# Mutational analysis of a minibinder against a bacterial SpoIIAA-like protein

The surface that this minibinder covers on its target, a bacterial SpoIIAA-like protein, is mostly helical, with aromatic and aliphatic side chains lying among charged ones. The binder has 66 residues in three helices. All structures are modelled, and all effects on binding are predicted from those models rather than measured.

Target sequence: MIRKLPESTENVLGFEVDGKVTLEQELELIAMVEAALDTHGKVSVLVILDEKASWGIEAGYKDLKWAMKHVKSFHRIAVVSDRKIWEWFVAIDSPFAKMLGIGEKHFDMANLNKAWEWVRE

Starting binder sequence: NEDEEIILLMIRVISLLAEVVKEAGADKAEKAMERLFGNDDDDEDIKEELEEIIEELNEYLDELQQ

Folding the sequences together gives this model.
């Protein structure tokens, strides 16, 4: 399940992920981000990953391919989760993102307000 | 399990792309991403596609480091 957060603006999009993301849900997420890109050129994203959040393999591969085609479209990405696997994923990915001009940071759930402050900068 | 293997392969691809950016700059890395991910072959196994991408990135990095 993916839910767009009410704290979202036109160019800072918040999402909450609960459970396994299907390919259909991934395509819906992509459509929401692309709609914002049609009007702003660049977006920032905050994603909350609940304890059971995961991507199905088809959805994850689609996400990877889509992200690689849109590397210039992102300003900042905040990943909010208490799970170590997402902290490690961000640690591996963030140097690559930074080389492409994308800020990427991991935040614990306790720091959700700081994540919103940072991703809006 | 196979899902974990595919996830590790995706992470490996990201790591290799980061090395391409470091060695050749963002513009060449973007061209490599376009070439490697622009394939329309929807019938191929995701694992096999990722293994081919990794092989091609390693060969490209070997060329860059000569």
């Amino acid at each position: 399940m993916i839910r767009k957060l009410p704290e979202s603006t036109e160019n800072v999009l918040g999402f909450e992920v609960d459970g396994k993301v299907t390919l259909e849900q991934e395509l819906e997420l992509i459509a929401m981000v692309e709609a914002a890109l049609d009007t702003h050129g660049k977006v920032s994203v905050l994603v909350i990953l609940d304890e059971k959040a995961s991507w199905g393999i088809e959805a994850g591969y689609k996400d990877l391919k889509w992200a690689m085609k849109h590397v210039k479209s992102f300003h900042r990405i905040a990943v909010v989760s208490d799970r170590k696997i997402w902290e490690w994923f961000v640690a591996i990915d963030s140097p690559f993102a930074k080389m492409l001009g994308i800020g990427e940071k991991h935040f614990d759930m306790a720091n959700l307000n700081k994540a919103w402050e940072w991703v809006r900068e | 399990n196979e899902d974990e293997e595919i996830i590790l392969l995706m992470i490996r691809v990201i790591s290799l792309l980061a090395e391409v950016v470091k060695e050749a700059g963002a513009d060449k890395a973007e061209k490599a991403m376009e070439r490697l991910f622009g394939n329309d072959d929807d019938d191929e196994d995701i694992k096999e596609e990722l293994e081919e991408i990794i092989e091609e990135l390693n060969e490209y990095l070997d060329e860059l480091q000569q």

Initially, binder helix 1 runs from target Ile57 past Leu64 to Phe96 and Met99. Helix 2 covers target Lys65, Met68, Val71 and Lys72, and helix 3 lies against target Glu58 and Tyr61. Each design mutates the best binder so far, called the parent.

## 1. Ala18Lys and Ile46Val

Ala18, in helix 1, rests on target Phe96, while Ile46, in helix 3, touches target Glu58 and Tyr61. With both mutated, predicted affinity falls. No reliable binding pose emerges, so the added charge and the shortened side chain cannot be judged separately.

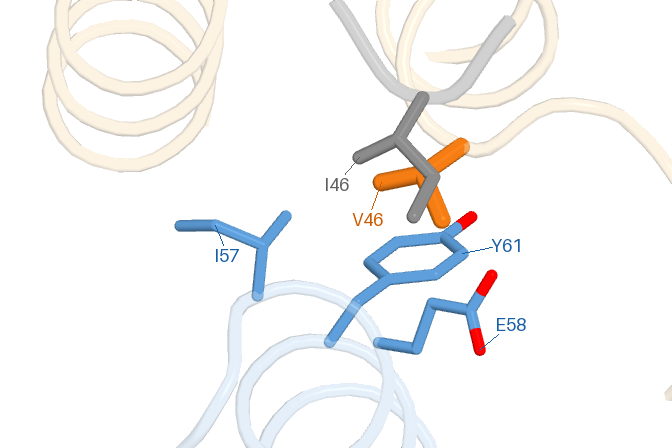
Ile46Val beside target Ile57, Glu58 and Tyr61, with the old side chain gray, the new one orange and target residues blue. Dashes in these pictures mark polar contacts in a single prediction; a bond that most other predictions lack is treated as absent in the text.

## 2. Ala18Glu, Lys22Leu and Phe37Arg

Ala18 touches target Phe96, Lys22 has no stable partner, and Phe37, in helix 2, lies against target Lys65 and Met68. The triple mutant scores below the parent. Its placement is uncertain; losing an aromatic face and putting an acid beside Phe96 are both plausible costs.

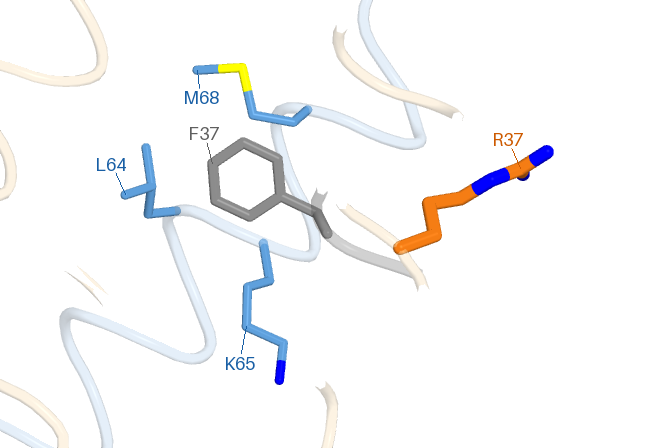
Phe37Arg, superimposed on the parent's pose, with target Leu64, Lys65 and Met68.

## 3. Ala18Arg

Here the only mutation replaces the alanine facing target Phe96 with arginine. Predicted affinity is essentially unchanged. Arg18 keeps that contact, reaches target Ile92 and hydrogen-bonds to its backbone, gains perhaps offset by the cost of ordering a flexible side chain. The parent is retained.

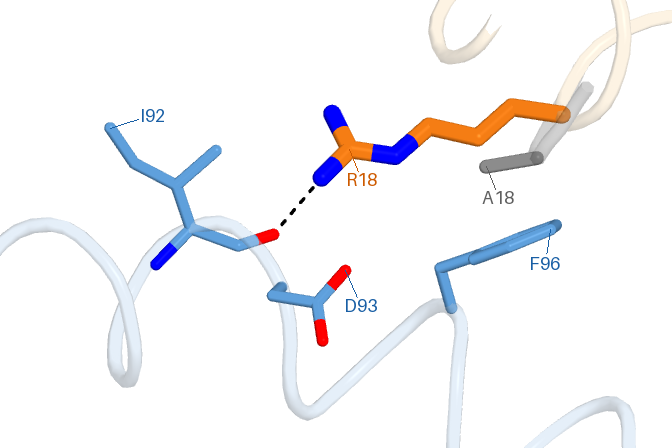
Ala18Arg with target Ile92, Asp93 and Phe96.

## 4. Met10Ile and Leu17Arg

Both positions line helix 1, Met10 against target Gly60, Tyr61 and Leu64, and Leu17 against target Met68 and Phe96. The design underperforms in silico and cannot be placed with confidence. Branched isoleucine may fit poorly where methionine bends, or arginine may pay for burying its charge.

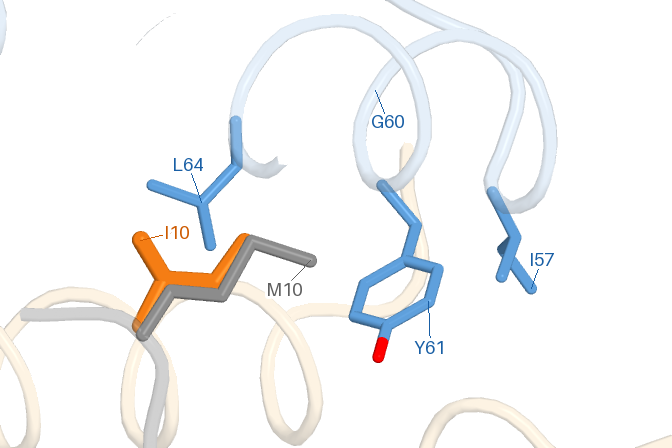
Met10Ile among target Ile57, Gly60, Tyr61 and Leu64.

## 5. Ile46Met

Methionine replaces the isoleucine that meets target Glu58 and Tyr61. The design scores level with the parent and is not kept. Met46 touches the same residues, suggesting some tolerance for different hydrophobic shapes.

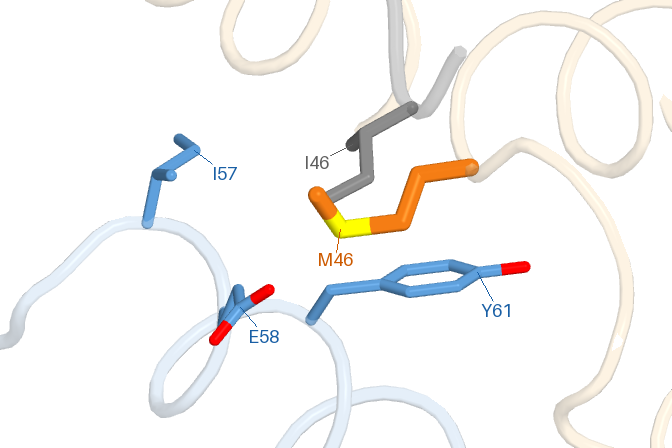
Ile46Met near target Ile57, Glu58 and Tyr61.

## 6. Leu17Ser and Ala18Arg

These neighbors both contact target Phe96, and Leu17 also meets target Met68. Predicted affinity rises, and the double mutant becomes the parent. Ser17 only grazes those partners, Arg18 lies on Phe96, and binder Val21 gains contact with target Leu100. Since Ala18Arg alone is neutral, serine appears to make the difference in this pairing, possibly by letting helix 1 settle differently.

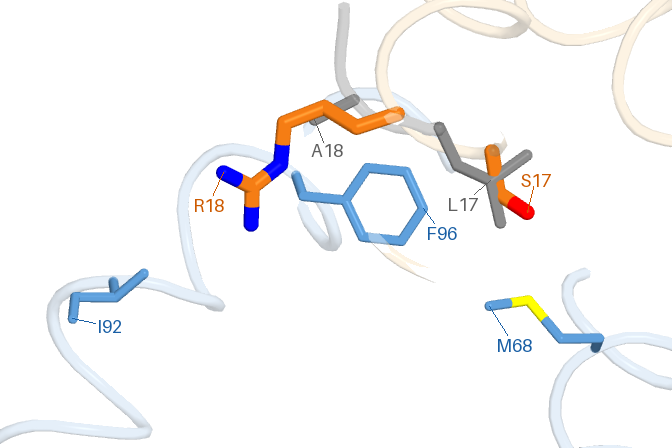
Leu17Ser and Ala18Arg with target Met68, Ile92 and Phe96.

## 7. Ile14Arg and Asp27Ala

In the parent, Ile14 of helix 1 touches target Leu64, and Asp27 of helix 2 forms a salt bridge with target Lys72. Predicted affinity holds steady, and neither mutation is kept. Both old contacts disappear, while Arg14 pairs with target Asp93, so gains and losses may cancel.

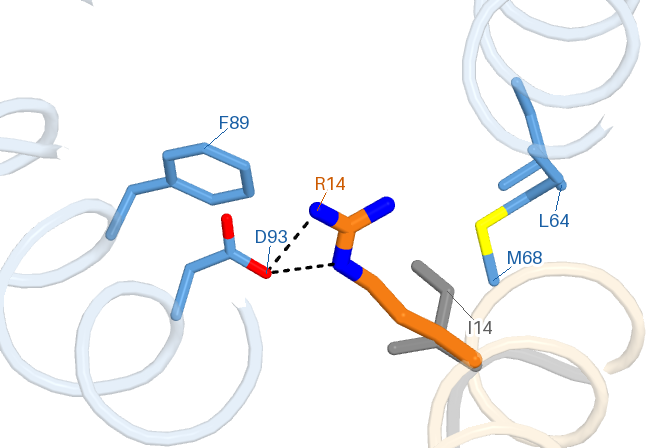
Ile14Arg with target Leu64, Met68, Phe89 and Asp93.

## 8. Arg18Val

Valine replaces the arginine lying against target Phe96. This design scores below the parent. Val18 still touches the ring, which suggests that arginine's length or charge supplies something that nonpolar contact alone does not.

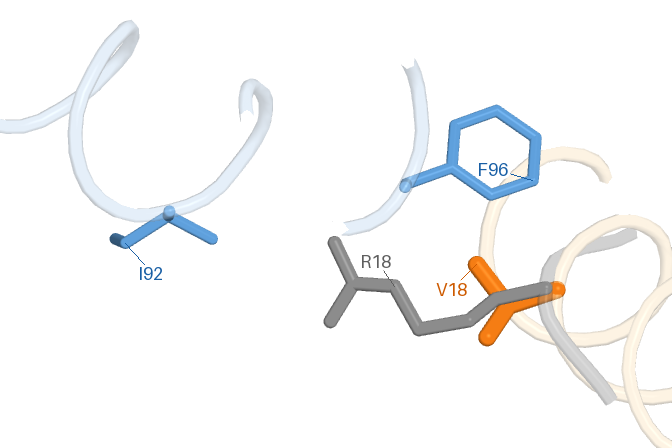
Arg18Val beside target Ile92 and Phe96.

## 9. Asp40Ile

Asp40, in the loop between binder helices 2 and 3, makes only glancing contact with target Lys65. With isoleucine there, predicted affinity falls sharply, and no dependable pose is found. So faint a contact does not explain so large a loss; aspartate may support the loop's shape or its attraction to nearby target lysines.

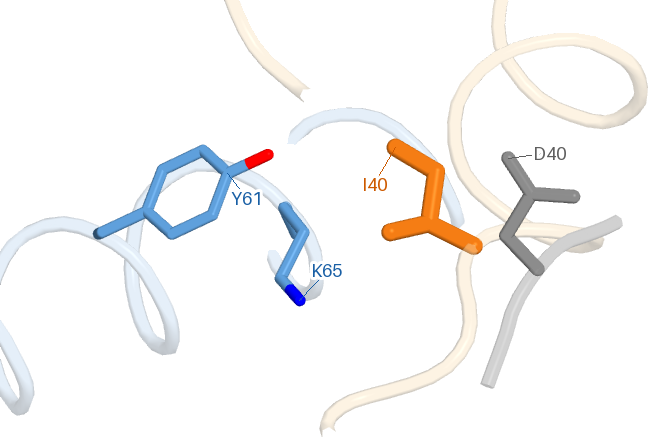
Asp40Ile near target Tyr61 and Lys65.

## 10. Glu30Ala

Glu30, in helix 2, lies against target loop residues Val71 and Lys72, without the salt bridge it makes in the starting binder. The alanine mutant outperforms the parent in silico and replaces it. Ala30 keeps only the Lys72 contact. The benefit may come from removing a bulky acid whose charge is poorly compensated.

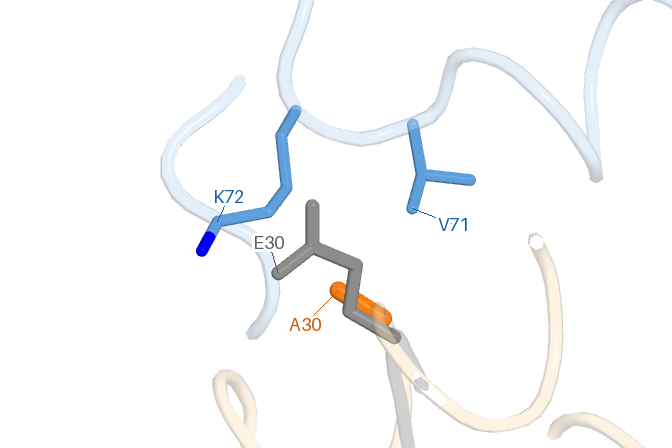
Glu30Ala with target Val71 and Lys72.

## 11. Arg18Leu

Arg18 now forms a salt bridge with target Asp93 as well as touching Phe96. On substitution with leucine, predicted affinity falls. Leu18 retains the ring contact and binder Lys22 reaches target Met99, but the salt bridge is gone. As with valine, a purely hydrophobic side chain seems a poor replacement.

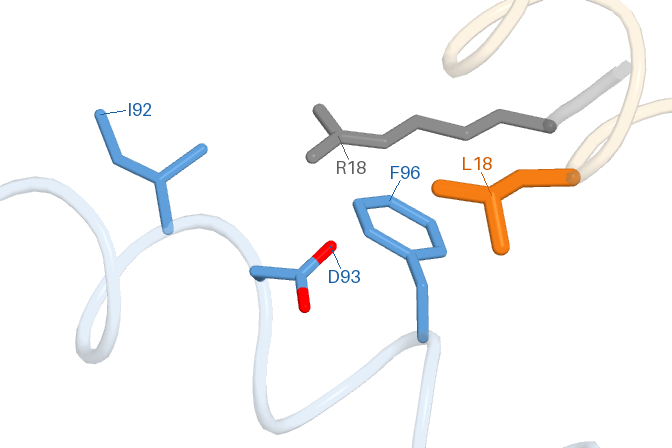
Arg18Leu facing target Ile92, Asp93 and Phe96.

## 12. Ser17Leu

This mutation restores the original leucine where Ser17 touches target Met68. The reversion underperforms in silico. Leu17 also touches Met68, and binder Met33 gains target Phe96 and Leu100, but binder Arg18 loses its salt bridge to target Asp93. Bulk at position 17 may therefore disturb the seating of helix 1, consistent with design 6.

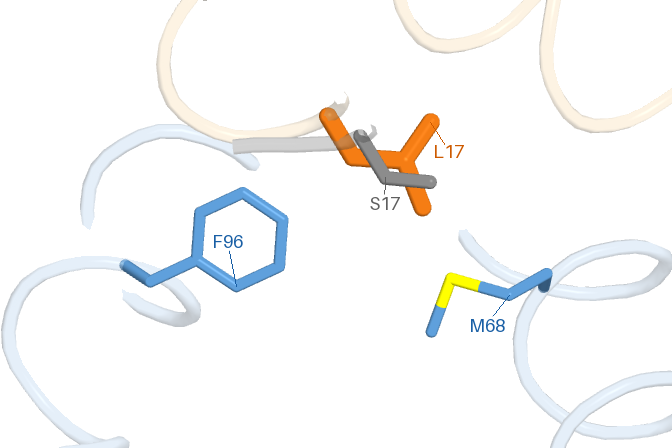
Ser17Leu with target Met68 and Phe96.

## 13. Glu49Asp

Glu49, in helix 3, rests against target Tyr61, hydrogen-bonds to it and forms a salt bridge with target Lys65. Shortened by one methylene, the mutant scores above the parent and is carried forward. Asp49 preserves all these interactions; elsewhere, binder Lys22 gains target Met99 and binder Ala26 loses target Leu100. The contacts offer no clear explanation, although a shorter acid may cost less to immobilize.

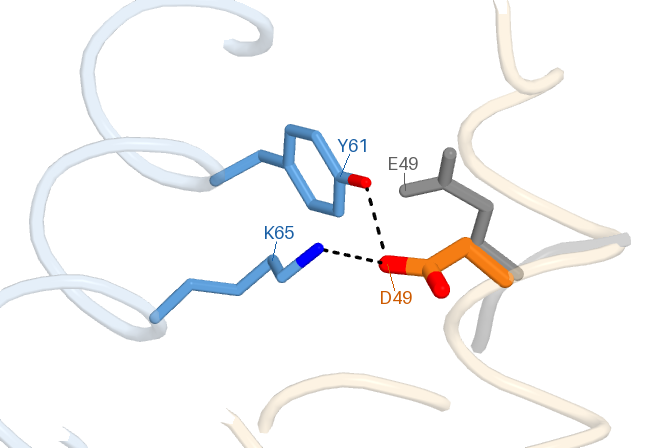
Glu49Asp beside target Tyr61 and Lys65.

## 14. Asp41Glu

Loop residue Asp41 has no persistent contact with the target. Lengthening it leaves predicted affinity about the same, and the parent stays. Glu41 likewise finds no partner. Binder Val21 loses target Phe96 and binder Lys22 loses target Met99, apparently at little cost.

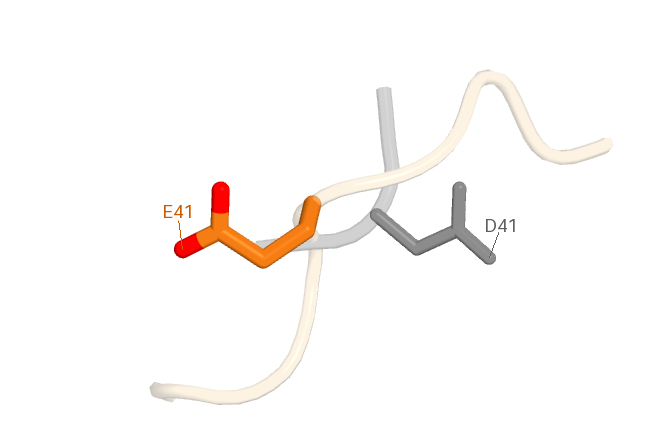
Asp41Glu, with no target residue close enough to be drawn.

## 15. Lys22Arg, Asp42His and Asn58Gln

Lys22, in helix 1, touches target Met99, whereas Asp42 in the binder's loop and Asn58 in its third helix lack stable target contacts. Predicted affinity rises, and all three mutations enter the parent. Arg22 merely brushes Met99, His42 grazes target Tyr61, and Gln58 remains unengaged. These marginal contacts do not explain the gain, and no single mutation can be credited.

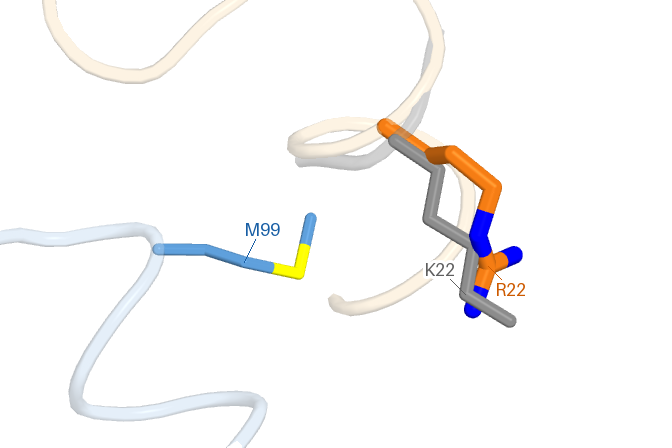
Lys22Arg near target Met99.

## 16. Ala26Lys, Asp43Val and Asp49Ala

Ala26, in helix 2, again touches target Leu100 in this parent. Loop residue Asp43 and helix 3 residue Asp49 each hydrogen-bond to target Tyr61 and pair with Lys65, and Asp43 also pairs with target Lys62. The design underperforms the parent in silico.

Lys26 keeps the Leu100 contact, but Val43 and Ala49 simply lean on Tyr61. New contacts from binder Met10, Val13 and Asp40 to target Gly60, Leu64 and Lys62, respectively, do not compensate. Loss of the polar network is the likeliest cause, though the mutations are not tested separately.

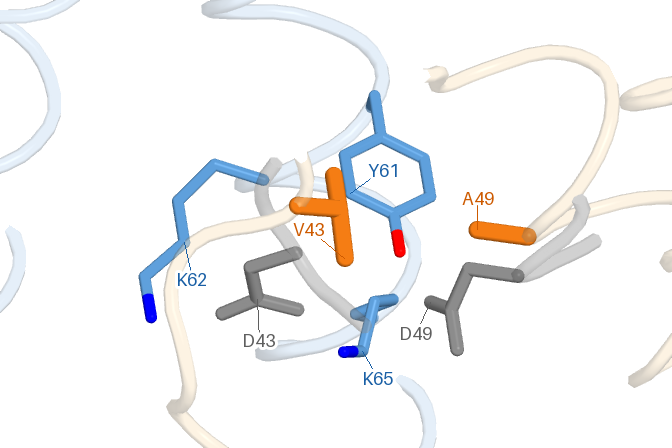
Asp43Val and Asp49Ala with target Tyr61, Lys62 and Lys65.

## 17. Arg18Lys

Lysine replaces an arginine that touches target Phe96, pairs with Asp93 and hydrogen-bonds to the backbone of Ile92. The design scores on a par with the parent, which is retained. Lys18 keeps only the Phe96 contact. Given the valine and leucine results, a long, positive side chain may matter more than those particular polar bonds.

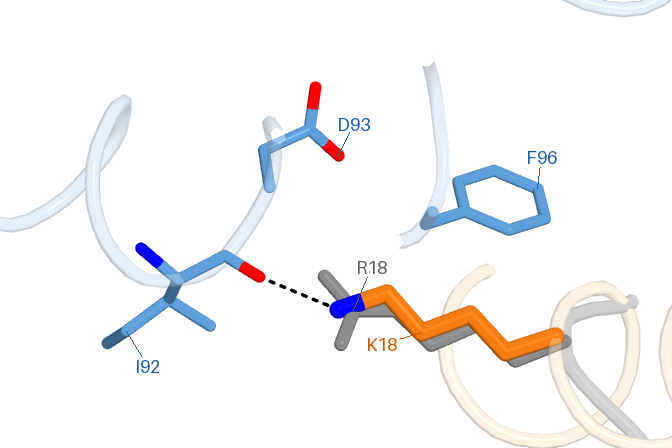
Arg18Lys with target Ile92, Asp93 and Phe96.

## The resulting binder and the target's preferences

Design 15 is the best overall and scores far above the starting binder. It carries Leu17Ser, Ala18Arg, Lys22Arg, Glu30Ala, Asp42His, Glu49Asp and Asn58Gln, and its interface is modelled with confidence.

Final binder sequence: NEDEEIILLMIRVISLSREVVREAGADKAAKAMERLFGNDDHDEDIKEDLEEIIEELQEYLDELQQ

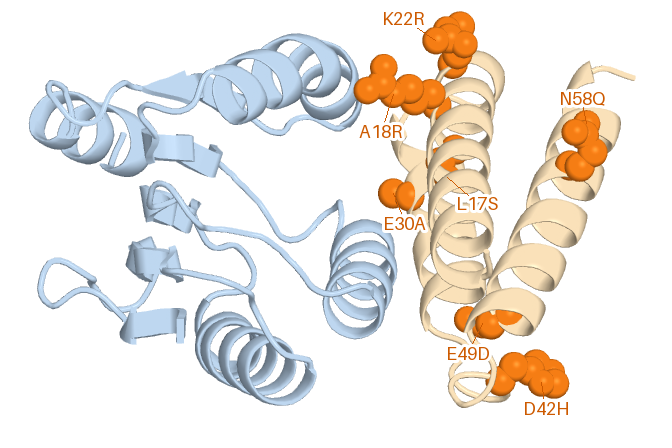
The final complex, with the target pale blue, the binder pale orange and side chains that differ from the start as orange spheres.

The predictions favor a largely hydrophobic binding face. Binder Ile6 and Ile7 cover target Ile57, Met10 and Ile14 meet target Leu64, and Val21 contacts target Phe96, Met99 and Leu100. Binder Met33 and Phe37 cover target Met68, while Ile46 and Leu50 lie against target Tyr61. Most of these roles rest on modelled contacts rather than isolated mutations, although position 46 accepts methionine.

Around this face, the predictions favor complementary charges. Binder Asp40, Asp43 and Asp49 converge on target Lys65, the last two also hydrogen-bonding to Tyr61, and aspartate is preferred to glutamate at 49. Near target Asp93 and Phe96, the favored binder combination is a small serine at 17 with arginine or lysine at 18. Alanine suits binder position 30, opposite target Lys72.

The models argue against leucine at binder position 17, valine or leucine at 18, and especially isoleucine at 40. Less certainly, because the evidence comes from combined mutations, they discourage replacing Met10, Phe37 or the acids at 43 and 49. On this surface, additional contacts do not reliably raise predicted affinity, and a smaller side chain is sometimes the better fit.